# Mutating a nanobody against a Chloroflexota nucleotidyltransferase domain-containing protein

The binder covers a largely helical surface of the target, a nucleotidyltransferase domain-containing protein from Chloroflexota. Small alanines lie among charged and polar residues there, with a short loop at one edge. All structures and outcomes below come from computation, and real binding may differ.

Target sequence: MISPEKMAEYRRTAQKRQATAVAKLDERFALGQTIARELADLLRADFGAEQVFLFGSLTDRDLFHTRSDIDLAAWGIAEGRYLAAVAAVTGHQTAFSVDLVRLVETEGIAL

Starting nanobody: EVQLVESGGGVVQPGGSLRLSCVASRIPVEDYIWAWYRQTPGNQRDWLATIEDDDETSYADSVKGRFTVSRDNAKNTVYLQMNSLRPEDTALYYCRDLVYNYWGQGTLVTVSS

In silico complex, binder last:
Amino acid sequence: MISPEKMAEYRRTAQKRQATAVAKLDERFALGQTIARELADLLRADFGAEQVFLFGSLTDRDLFHTRSDIDLAAWGIAEGRYLAAVAAVTGHQTAFSVDLVRLVETEGIAL
Amino acid sequence: EVQLVESGGGVVQPGGSLRLSCVASRIPVEDYIWAWYRQTPGNQRDWLATIEDDDETSYADSVKGRFTVSRDNAKNTVYLQMNSLRPEDTALYYCRDLVYNYWGQGTLVTVSS
Repeated sequence: MISPEKMAEYRRTAQKRQATAVAKLDERFALGQTIARELADLLRADFGAEQVFLFGSLTDRDLFHTRSDIDLAAWGIAEGRYLAAVAAVTGHQTAFSVDLVRLVETEGIAL
Repeated sequence: EVQLVESGGGVVQPGGSLRLSCVASRIPVEDYIWAWYRQTPGNQRDWLATIEDDDETSYADSVKGRFTVSRDNAKNTVYLQMNSLRPEDTALYYCRDLVYNYWGQGTLVTVSS
């Protein structure tokens, strides 16, 4: 038989577990953003990237979950260097999976 | 109803220190999990530090070693001690109760040379 006091204790424990999960997700989100900045620096310094963008769930804490990847897009990497850049960012660490998208130039006519 | 009131913000020079306070009403500070966040214009709130009900703490890399979260159960208050402040620490700072998901109104910290 579960008493009202025991049931309240179980609800309290569940609430604390949920709060702990939120705290761990905050920590992981912050770590992911730190790693993304390190990877952007690597892409600029070692692969000639001119601009690097973060996209996906690391841009919005409300979209973020425990299995979220680091999603990067880069402009300015030479075609012959792209596969090496992918290998460098995907092999940099193991806490997150990393995706790198190559941005291609889109040339318009100035009006 | 639960109210969280931050205070202690202000203007400080780079390298300076401030201590922020978060006074909680109607929930005991010692029984819950608390976190500090900060926000700059046009951006979402960034997590900084957490203190759990067993006093275990964690910090974002950007503030680790400079900021310390603590609590004073007698005053029902959570603190954020901020040392070695930098211009990039300029933000609106919030405390949050993670158990009931209450937020304070924020206190402004400005670090300028």

Numbering runs sequentially along each chain and follows no antibody scheme. In the starting model, the nanobody's CDR loops meet the target from Arg12 to Ala23, while its framework covers target Asp26, Glu27, Ala30 and the stretch from Thr59 to Arg61. Each variant is made from, and compared with, the best design so far, called the incumbent. All mutations are in the nanobody.

## Ser58Gly + Tyr100His

Ser58 in CDR2 grazes target Glu27, and Tyr100 in CDR3 rests against target Gln15. The variant ranks better and becomes the incumbent. Gly58 stays in slight contact with Glu27, and the smaller His100 only brushes Gln15. These contacts do not explain the gain, which cannot be assigned to either mutation alone.

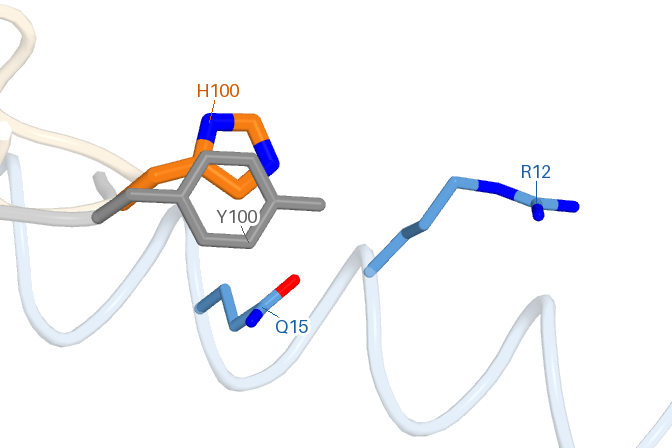
Tyr100His near target Arg12 and Gln15, with the old side chain gray, the new one orange and target residues blue. Here and below, any dashes link polar atoms that lie close in one sampled model; a bond that most other predictions lack is treated as absent in the text.

## Arg96Tyr + Leu98Met + His100Thr

In CDR3, Arg96 lightly touches target Val22 and Asp26, Leu98 lies against target Ala19 and Ala23, and His100 brushes target Gln15. This combination underperforms badly in silico, and no reliable binding position is found. Flexible methionine may cover the alanines less snugly, and tyrosine removes a positive charge near Asp26.

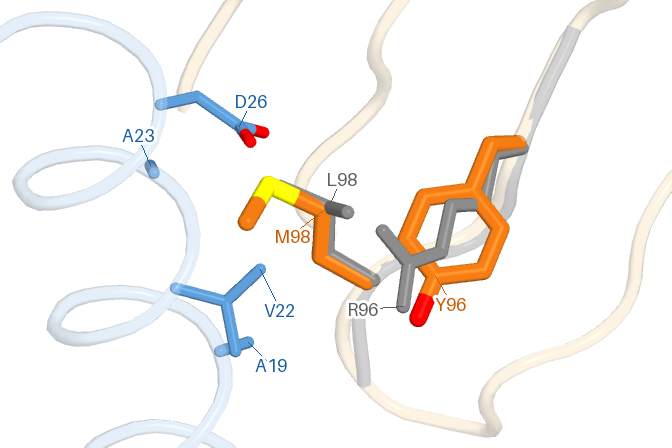
Leu98Met and Arg96Tyr overlaid on the incumbent's pose, with target Ala19, Val22, Ala23 and Asp26.

## Asp53Gln + Arg96Lys + Val99Ile

Asp53 in CDR2 forms a salt bridge with target Lys16. Arg96 skims target Val22 and Asp26, and Val99 in CDR3 sits against target Gln15 and Ala19. The variant ranks far worse, with its placement uncertain. Both CDR3 mutations are conservative, so the lost charge opposite Lys16 is a natural suspect, though not an isolated one.

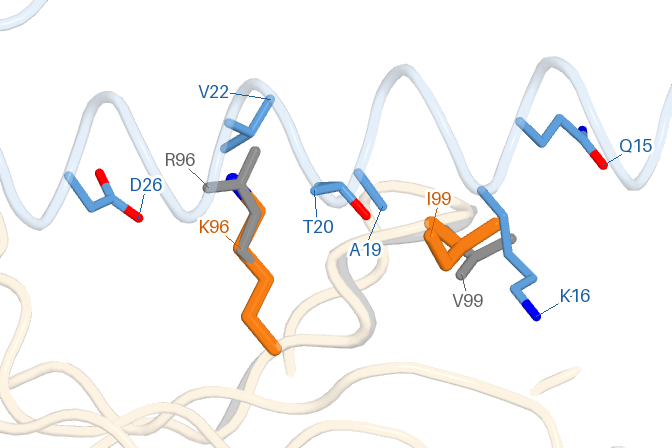
Val99Ile and Arg96Lys overlaid on the incumbent's pose, near target Gln15, Ala19, Val22 and Asp26.

## Asp55Gly + Gly58Asp

Within CDR2, Asp55 has no lasting contact with the target, and Gly58 grazes target Glu27. The pair ranks far below the incumbent and yields no dependable complex. An aspartate at 58 would bring a negative charge close to Glu27, which may repel it.

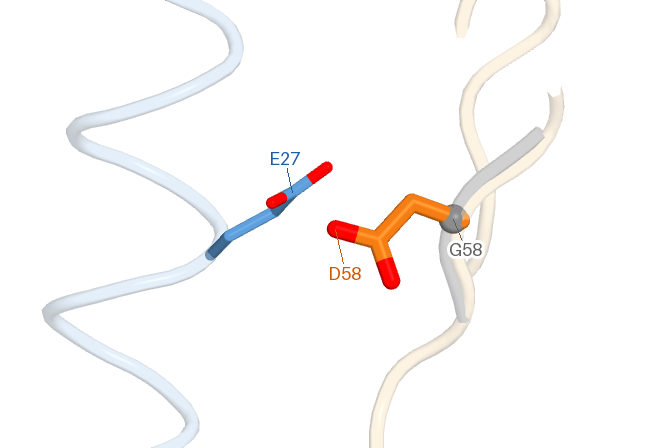
Gly58Asp overlaid on the incumbent's pose, beside target Glu27.

## Asp31Ala + Asp53Ser + Leu98Phe

Asp31 in CDR1 lightly touches target Lys16, Asp53 pairs with the same lysine, and Leu98 covers target Ala19 and Ala23. In silico, the variant underperforms heavily, and its docking is unresolved. It removes the acidic partners of Lys16 while adding a ring that may be too bulky for the alanine patch.

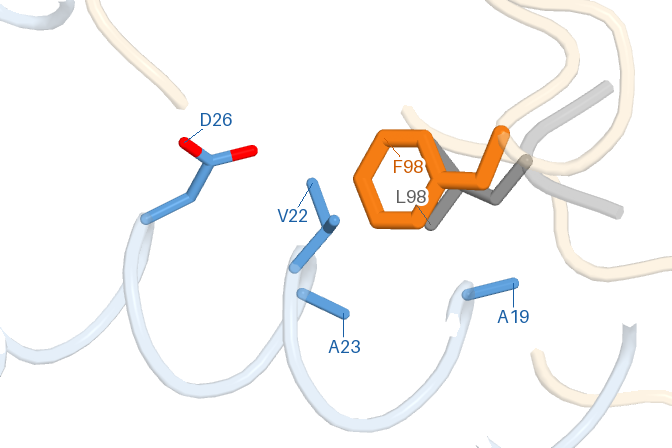
Leu98Phe with target Ala19, Val22, Ala23 and Asp26.

## Ile33Val + Gly58Asn + Leu98Asp

Ile33 in CDR1 and Leu98 share target Ala19, with Leu98 also reaching Ala23. Gly58 skims target Glu27. The ranking is far worse, and the nanobody cannot be placed reliably. Aspartate at 98 is probably costly, since it would put a charge against methyl groups and near target Asp26.

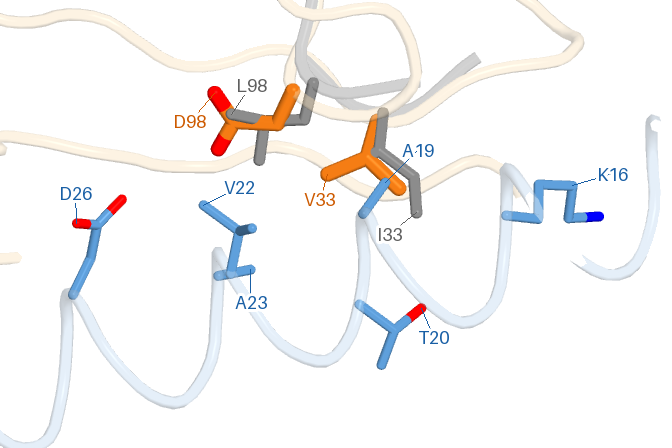
Leu98Asp and Ile33Val overlaid on the incumbent's pose, near target Ala19, Ala23 and Asp26.

## Ile33Thr + Glu52Gln

Ile33 leans on target Ala19, and Glu52 in CDR2 brushes target Thr20. The variant ranks about level with the incumbent, which is retained. Thr33 only grazes Ala19, nanobody Val99 loses its packing there, and Gln52 still brushes Thr20. Some loosening around Ala19 therefore seems tolerable, as does a neutral residue at 52.

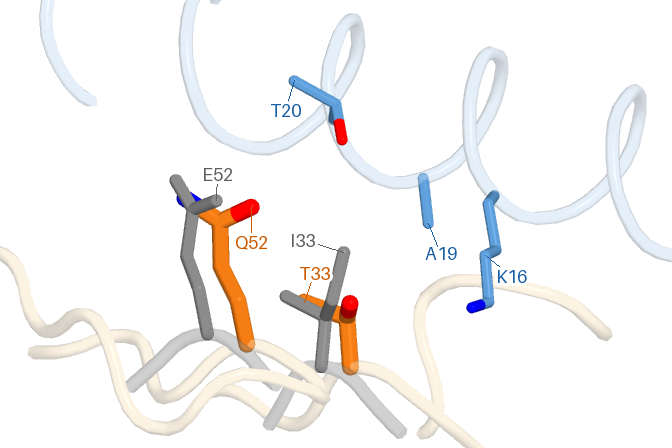
Ile33Thr and Glu52Gln with target Lys16, Ala19 and Thr20.

## Asp31Gly + Glu52Ile + Leu98Pro

Asp31 and Glu52 make glancing contact with target Lys16 and Thr20, respectively, while Leu98 rests on target Ala19 and Ala23. The variant underperforms by a wide margin in silico and has no trustworthy pose. Proline has less reach than leucine and may also distort the short CDR3.

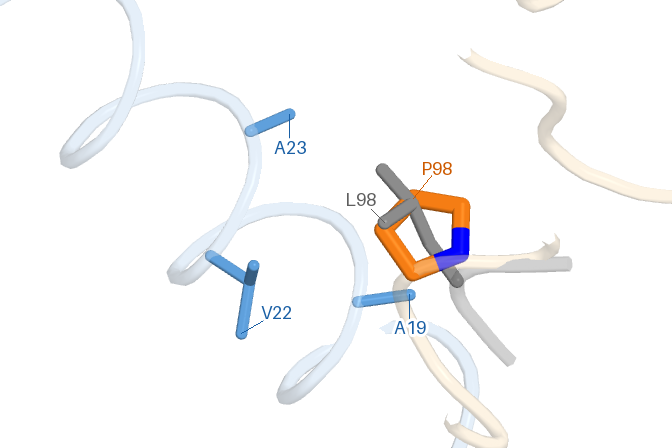
Leu98Pro overlaid on the incumbent's pose, with target Ala19, Val22 and Ala23.

## Trp34Met + His100Ser

Trp34 in CDR1 makes no steady contact with the target, and His100 just reaches target Gln15. Together these mutations rank far worse. Neither Met34 nor Ser100 holds a contact with the target. So slight a loss hardly explains so large a drop, and the cause may lie in how the loops are supported.

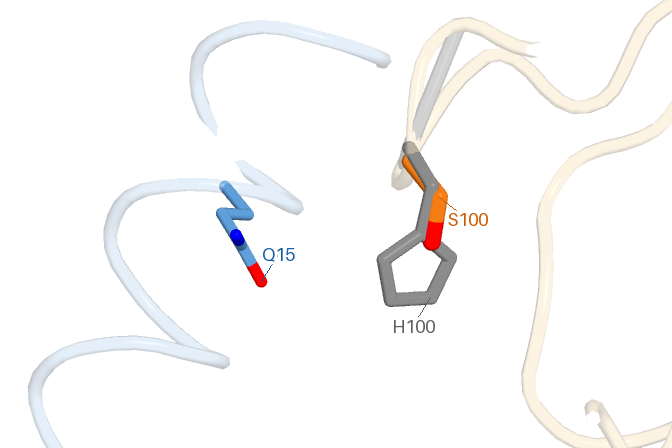
His100Ser beside target Gln15.

## Gly58Tyr + Leu98Ile

Gly58 skims target Glu27, and Leu98 lies over target Ala19 and Ala23. The variant falls far behind in the ranking, without a well-defined binding position. Isoleucine matches leucine in size and is similarly hydrophobic, but it branches closer to the backbone. Shape may thus matter at 98, although the added tyrosine could also contribute.

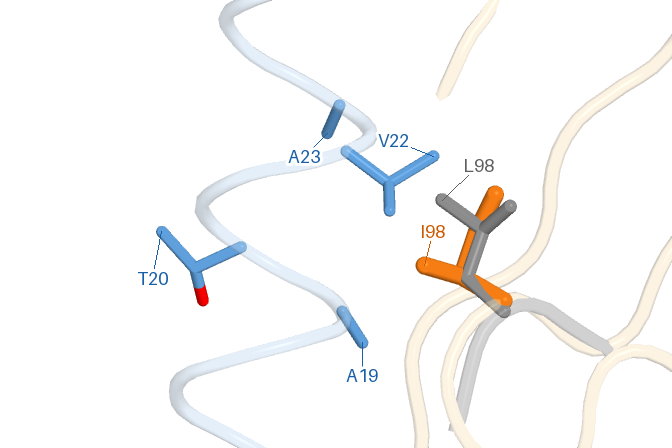
Leu98Ile overlaid on the incumbent's pose, with target Ala19, Thr20, Val22 and Ala23.

## Ile33Gln + Thr50Tyr + Asp53Gln

Ile33 contacts target Ala19, Thr50 in CDR2 grazes target Ala23, and Asp53 bridges to target Lys16. A far worse ranking follows, and the arrangement of the complex is uncertain. The salt bridge can no longer form, and tyrosine may crowd the helix at Ala23.

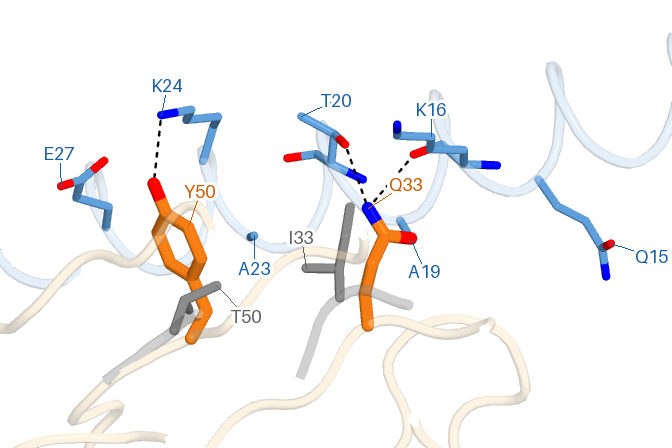
Ile33Gln and Thr50Tyr overlaid on the incumbent's pose, near target Ala19, Thr20, Ala23 and Glu27.

## Asp53Gly + Gly58Tyr

Asp53 is the charged partner of target Lys16, and Gly58 lies at the margin of target Glu27. This variant underperforms in silico. Gly53 loses contact with the target, while Tyr58 settles against Glu27 and nanobody Ile33 gains packing with target Thr20. The new packing apparently does not repay the lost salt bridge. Because Tyr58 can be accommodated here, Leu98Ile looks the likelier cause of the earlier collapse.

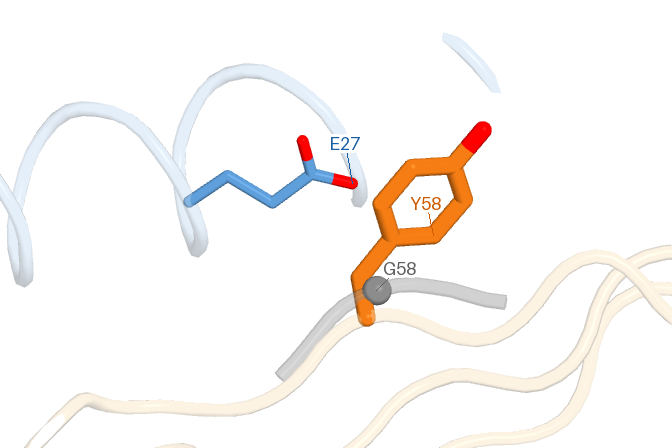
Gly58Tyr beside target Glu27.

## Tyr32Ser + Trp34Met + Glu52Asp

In the incumbent, Tyr32 and Trp34 of CDR1 have no persistent target contact, and Glu52 brushes target Thr20. The variant outperforms it in silico and becomes the new incumbent. None of the new residues touches the target steadily, but nanobody Asp53 now lies against target Lys16 as well as pairing with its charge. The benefit may be indirect, through a better seating of CDR2. Since Met34 is accepted here, the earlier drop with Trp34Met + His100Ser may owe more to Ser100.

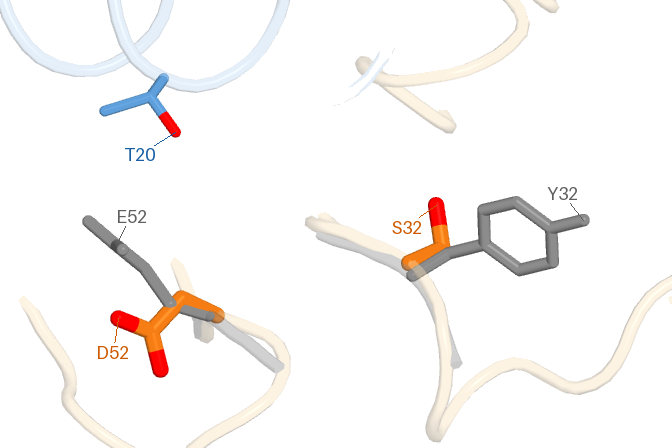
Tyr32Ser and Glu52Asp with target Thr20.

## Gly58Pro + Arg96His + Val99Ala

Gly58 and Arg96 lightly touch target Glu27 and Val22, respectively, and Val99 rests on target Ala19. Against the new incumbent, the variant ranks far worse and cannot be docked with confidence. Proline may strain the backbone at 58, histidine largely gives up arginine's charge, and alanine offers less hydrophobic cover.

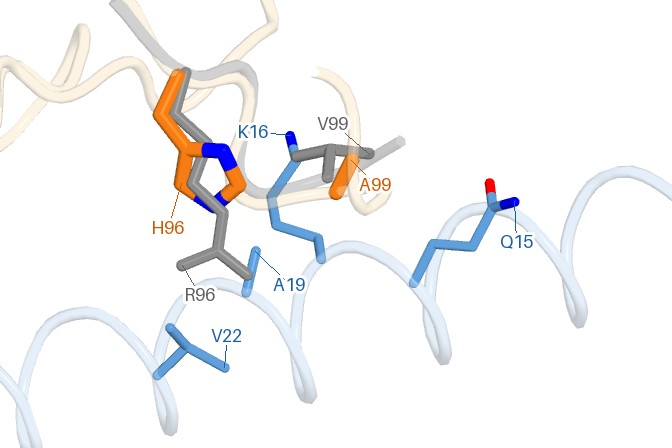
Val99Ala and Arg96His overlaid on the incumbent's pose, with target Gln15, Lys16, Ala19 and Val22.

## Asp31Val + Leu98Lys

Asp31 grazes target Lys16, and Leu98 now spans target Ala19, Val22 and Ala23. The pair underperforms severely in silico, leaving the pose undetermined. A charged lysine probably suits this nonpolar patch poorly, even with target Asp26 nearby.

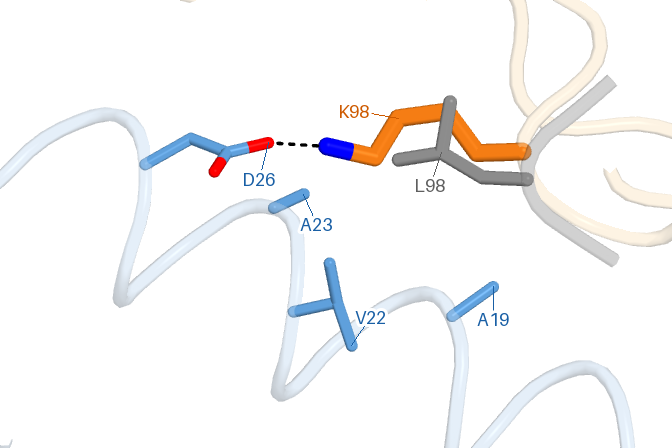
Leu98Lys with target Ala19, Val22, Ala23 and Asp26.

## Ile33Val + Asp53Tyr + Arg96Met

Ile33 lies against target Ala19 and Thr20, Asp53 nestles against target Lys16 in a salt bridge, and Arg96 skims target Val22. The result ranks far worse, and no convincing complex emerges. Tyrosine cannot supply the charge opposite Lys16, and losing Arg96 may add to the cost.

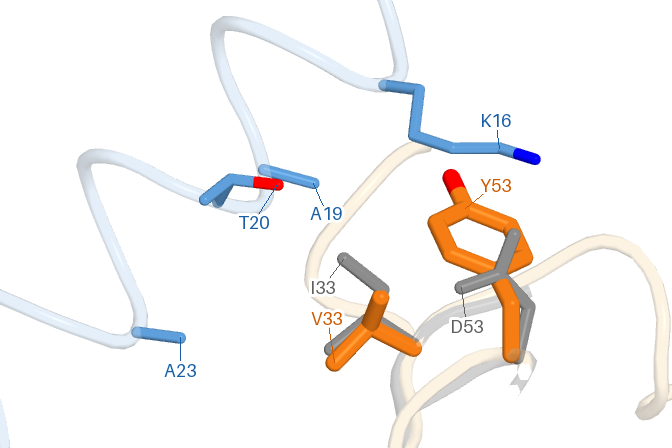
Asp53Tyr and Ile33Val overlaid on the incumbent's pose, with target Lys16, Ala19, Thr20 and Ala23.

## Ile33Val + Asp53Ser

Ile33 covers target Ala19 and Thr20, and Asp53 engages target Lys16. The variant ranks worse. Val33 keeps Ala19 but loses Thr20, and Ser53 has no stable contact. As with Asp53Gly, a small neutral residue preserves a pose but gives up the salt bridge, which likely accounts for part of the decline.

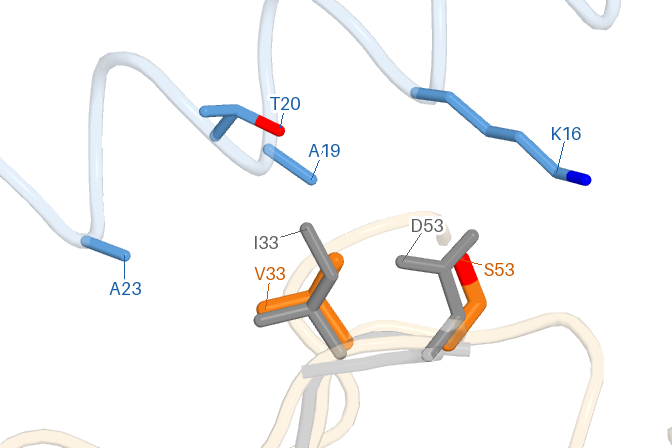
Ile33Val and Asp53Ser with target Lys16, Ala19, Thr20 and Ala23.

## Asp55Gly + Gly58Ser + Val99Gln

Asp55 stands clear of the target, Gly58 brushes target Glu27, and Val99 sits on target Ala19. The ranking is essentially unchanged, and the incumbent stays. Ser58 hydrogen-bonds to Glu27 and Gln99 lies along target Lys16 and Ala19, but nanobody Asp53 loses its packing against Lys16, so gains and losses may cancel. The tolerance of Gly55 here points to Asp58 as the trouble in Asp55Gly + Gly58Asp.

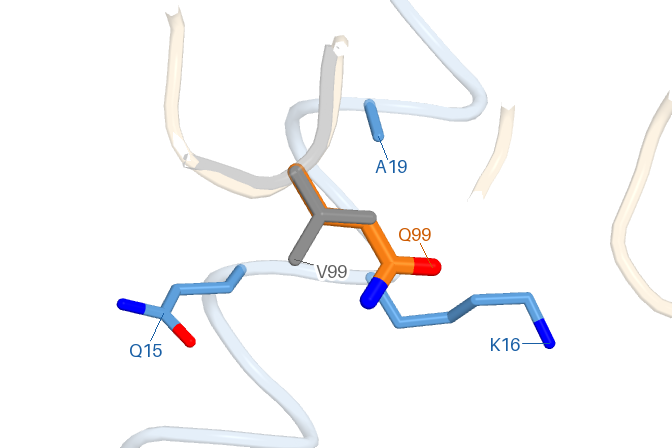
Val99Gln with target Gln15, Lys16 and Ala19.

## The final design

The best design carries Tyr32Ser + Trp34Met + Glu52Asp + Ser58Gly + Tyr100His. It ranks far better than the start, and its predicted interface is moderately confident.

Final sequence: EVQLVESGGGVVQPGGSLRLSCVASRIPVEDSIMAWYRQTPGNQRDWLATIDDDDETGYADSVKGRFTVSRDNAKNTVYLQMNSLRPEDTALYYCRDLVHNYWGQGTLVTVSS

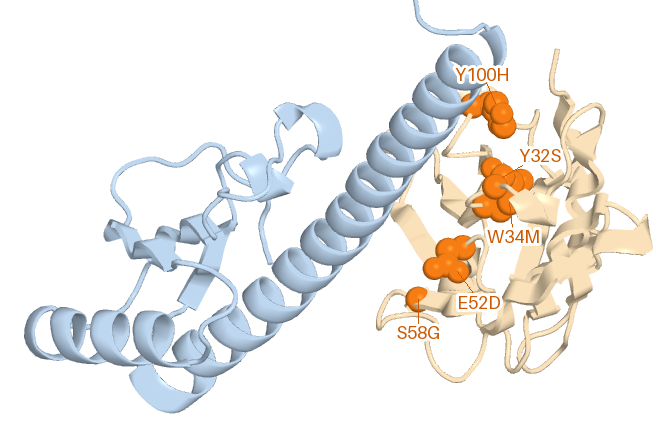
The final complex, with the target pale blue, the nanobody pale orange and side chains that differ from the start as orange spheres.

## What the predictions favor on this target

The predictions favor hydrophobic cover of target Ala19, Val22 and Ala23, centered on nanobody Leu98. Every variant replacing that leucine with a charged, aromatic, cyclic or even closely similar residue ranks far worse, though each carries other mutations. The flanking Ile33 and Val99 seem more forgiving, since variants with Thr33 or Gln99 hold level.

They also favor aspartate at 53, opposite target Lys16, as every variant with a neutral residue there underperforms. Arg96 appears worth keeping despite its slight contact, because all variants lacking it, even one with lysine, rank far worse. Position 58 does best with glycine or serine, and an acid there, beside target Glu27, is best avoided. At 100, the favored designs carry histidine, while those with serine or threonine fare poorly.

The framework, never mutated here, supplies the rest of the modelled interface. Nanobody Tyr37 hydrogen-bonds to target Asp26, and nanobody Trp47 lies across target Asp26, Glu27 and Ala30. Nanobody Gln44 rests on target Asp60 and hydrogen-bonds to the backbone of target Thr59 and Arg61, while nanobody Asp61 hydrogen-bonds to target Thr34. Overall, the predictions favor keeping these aromatic and polar contacts, the leucine and the salt bridge, and seeking gains through smaller side chains at the margins of the interface.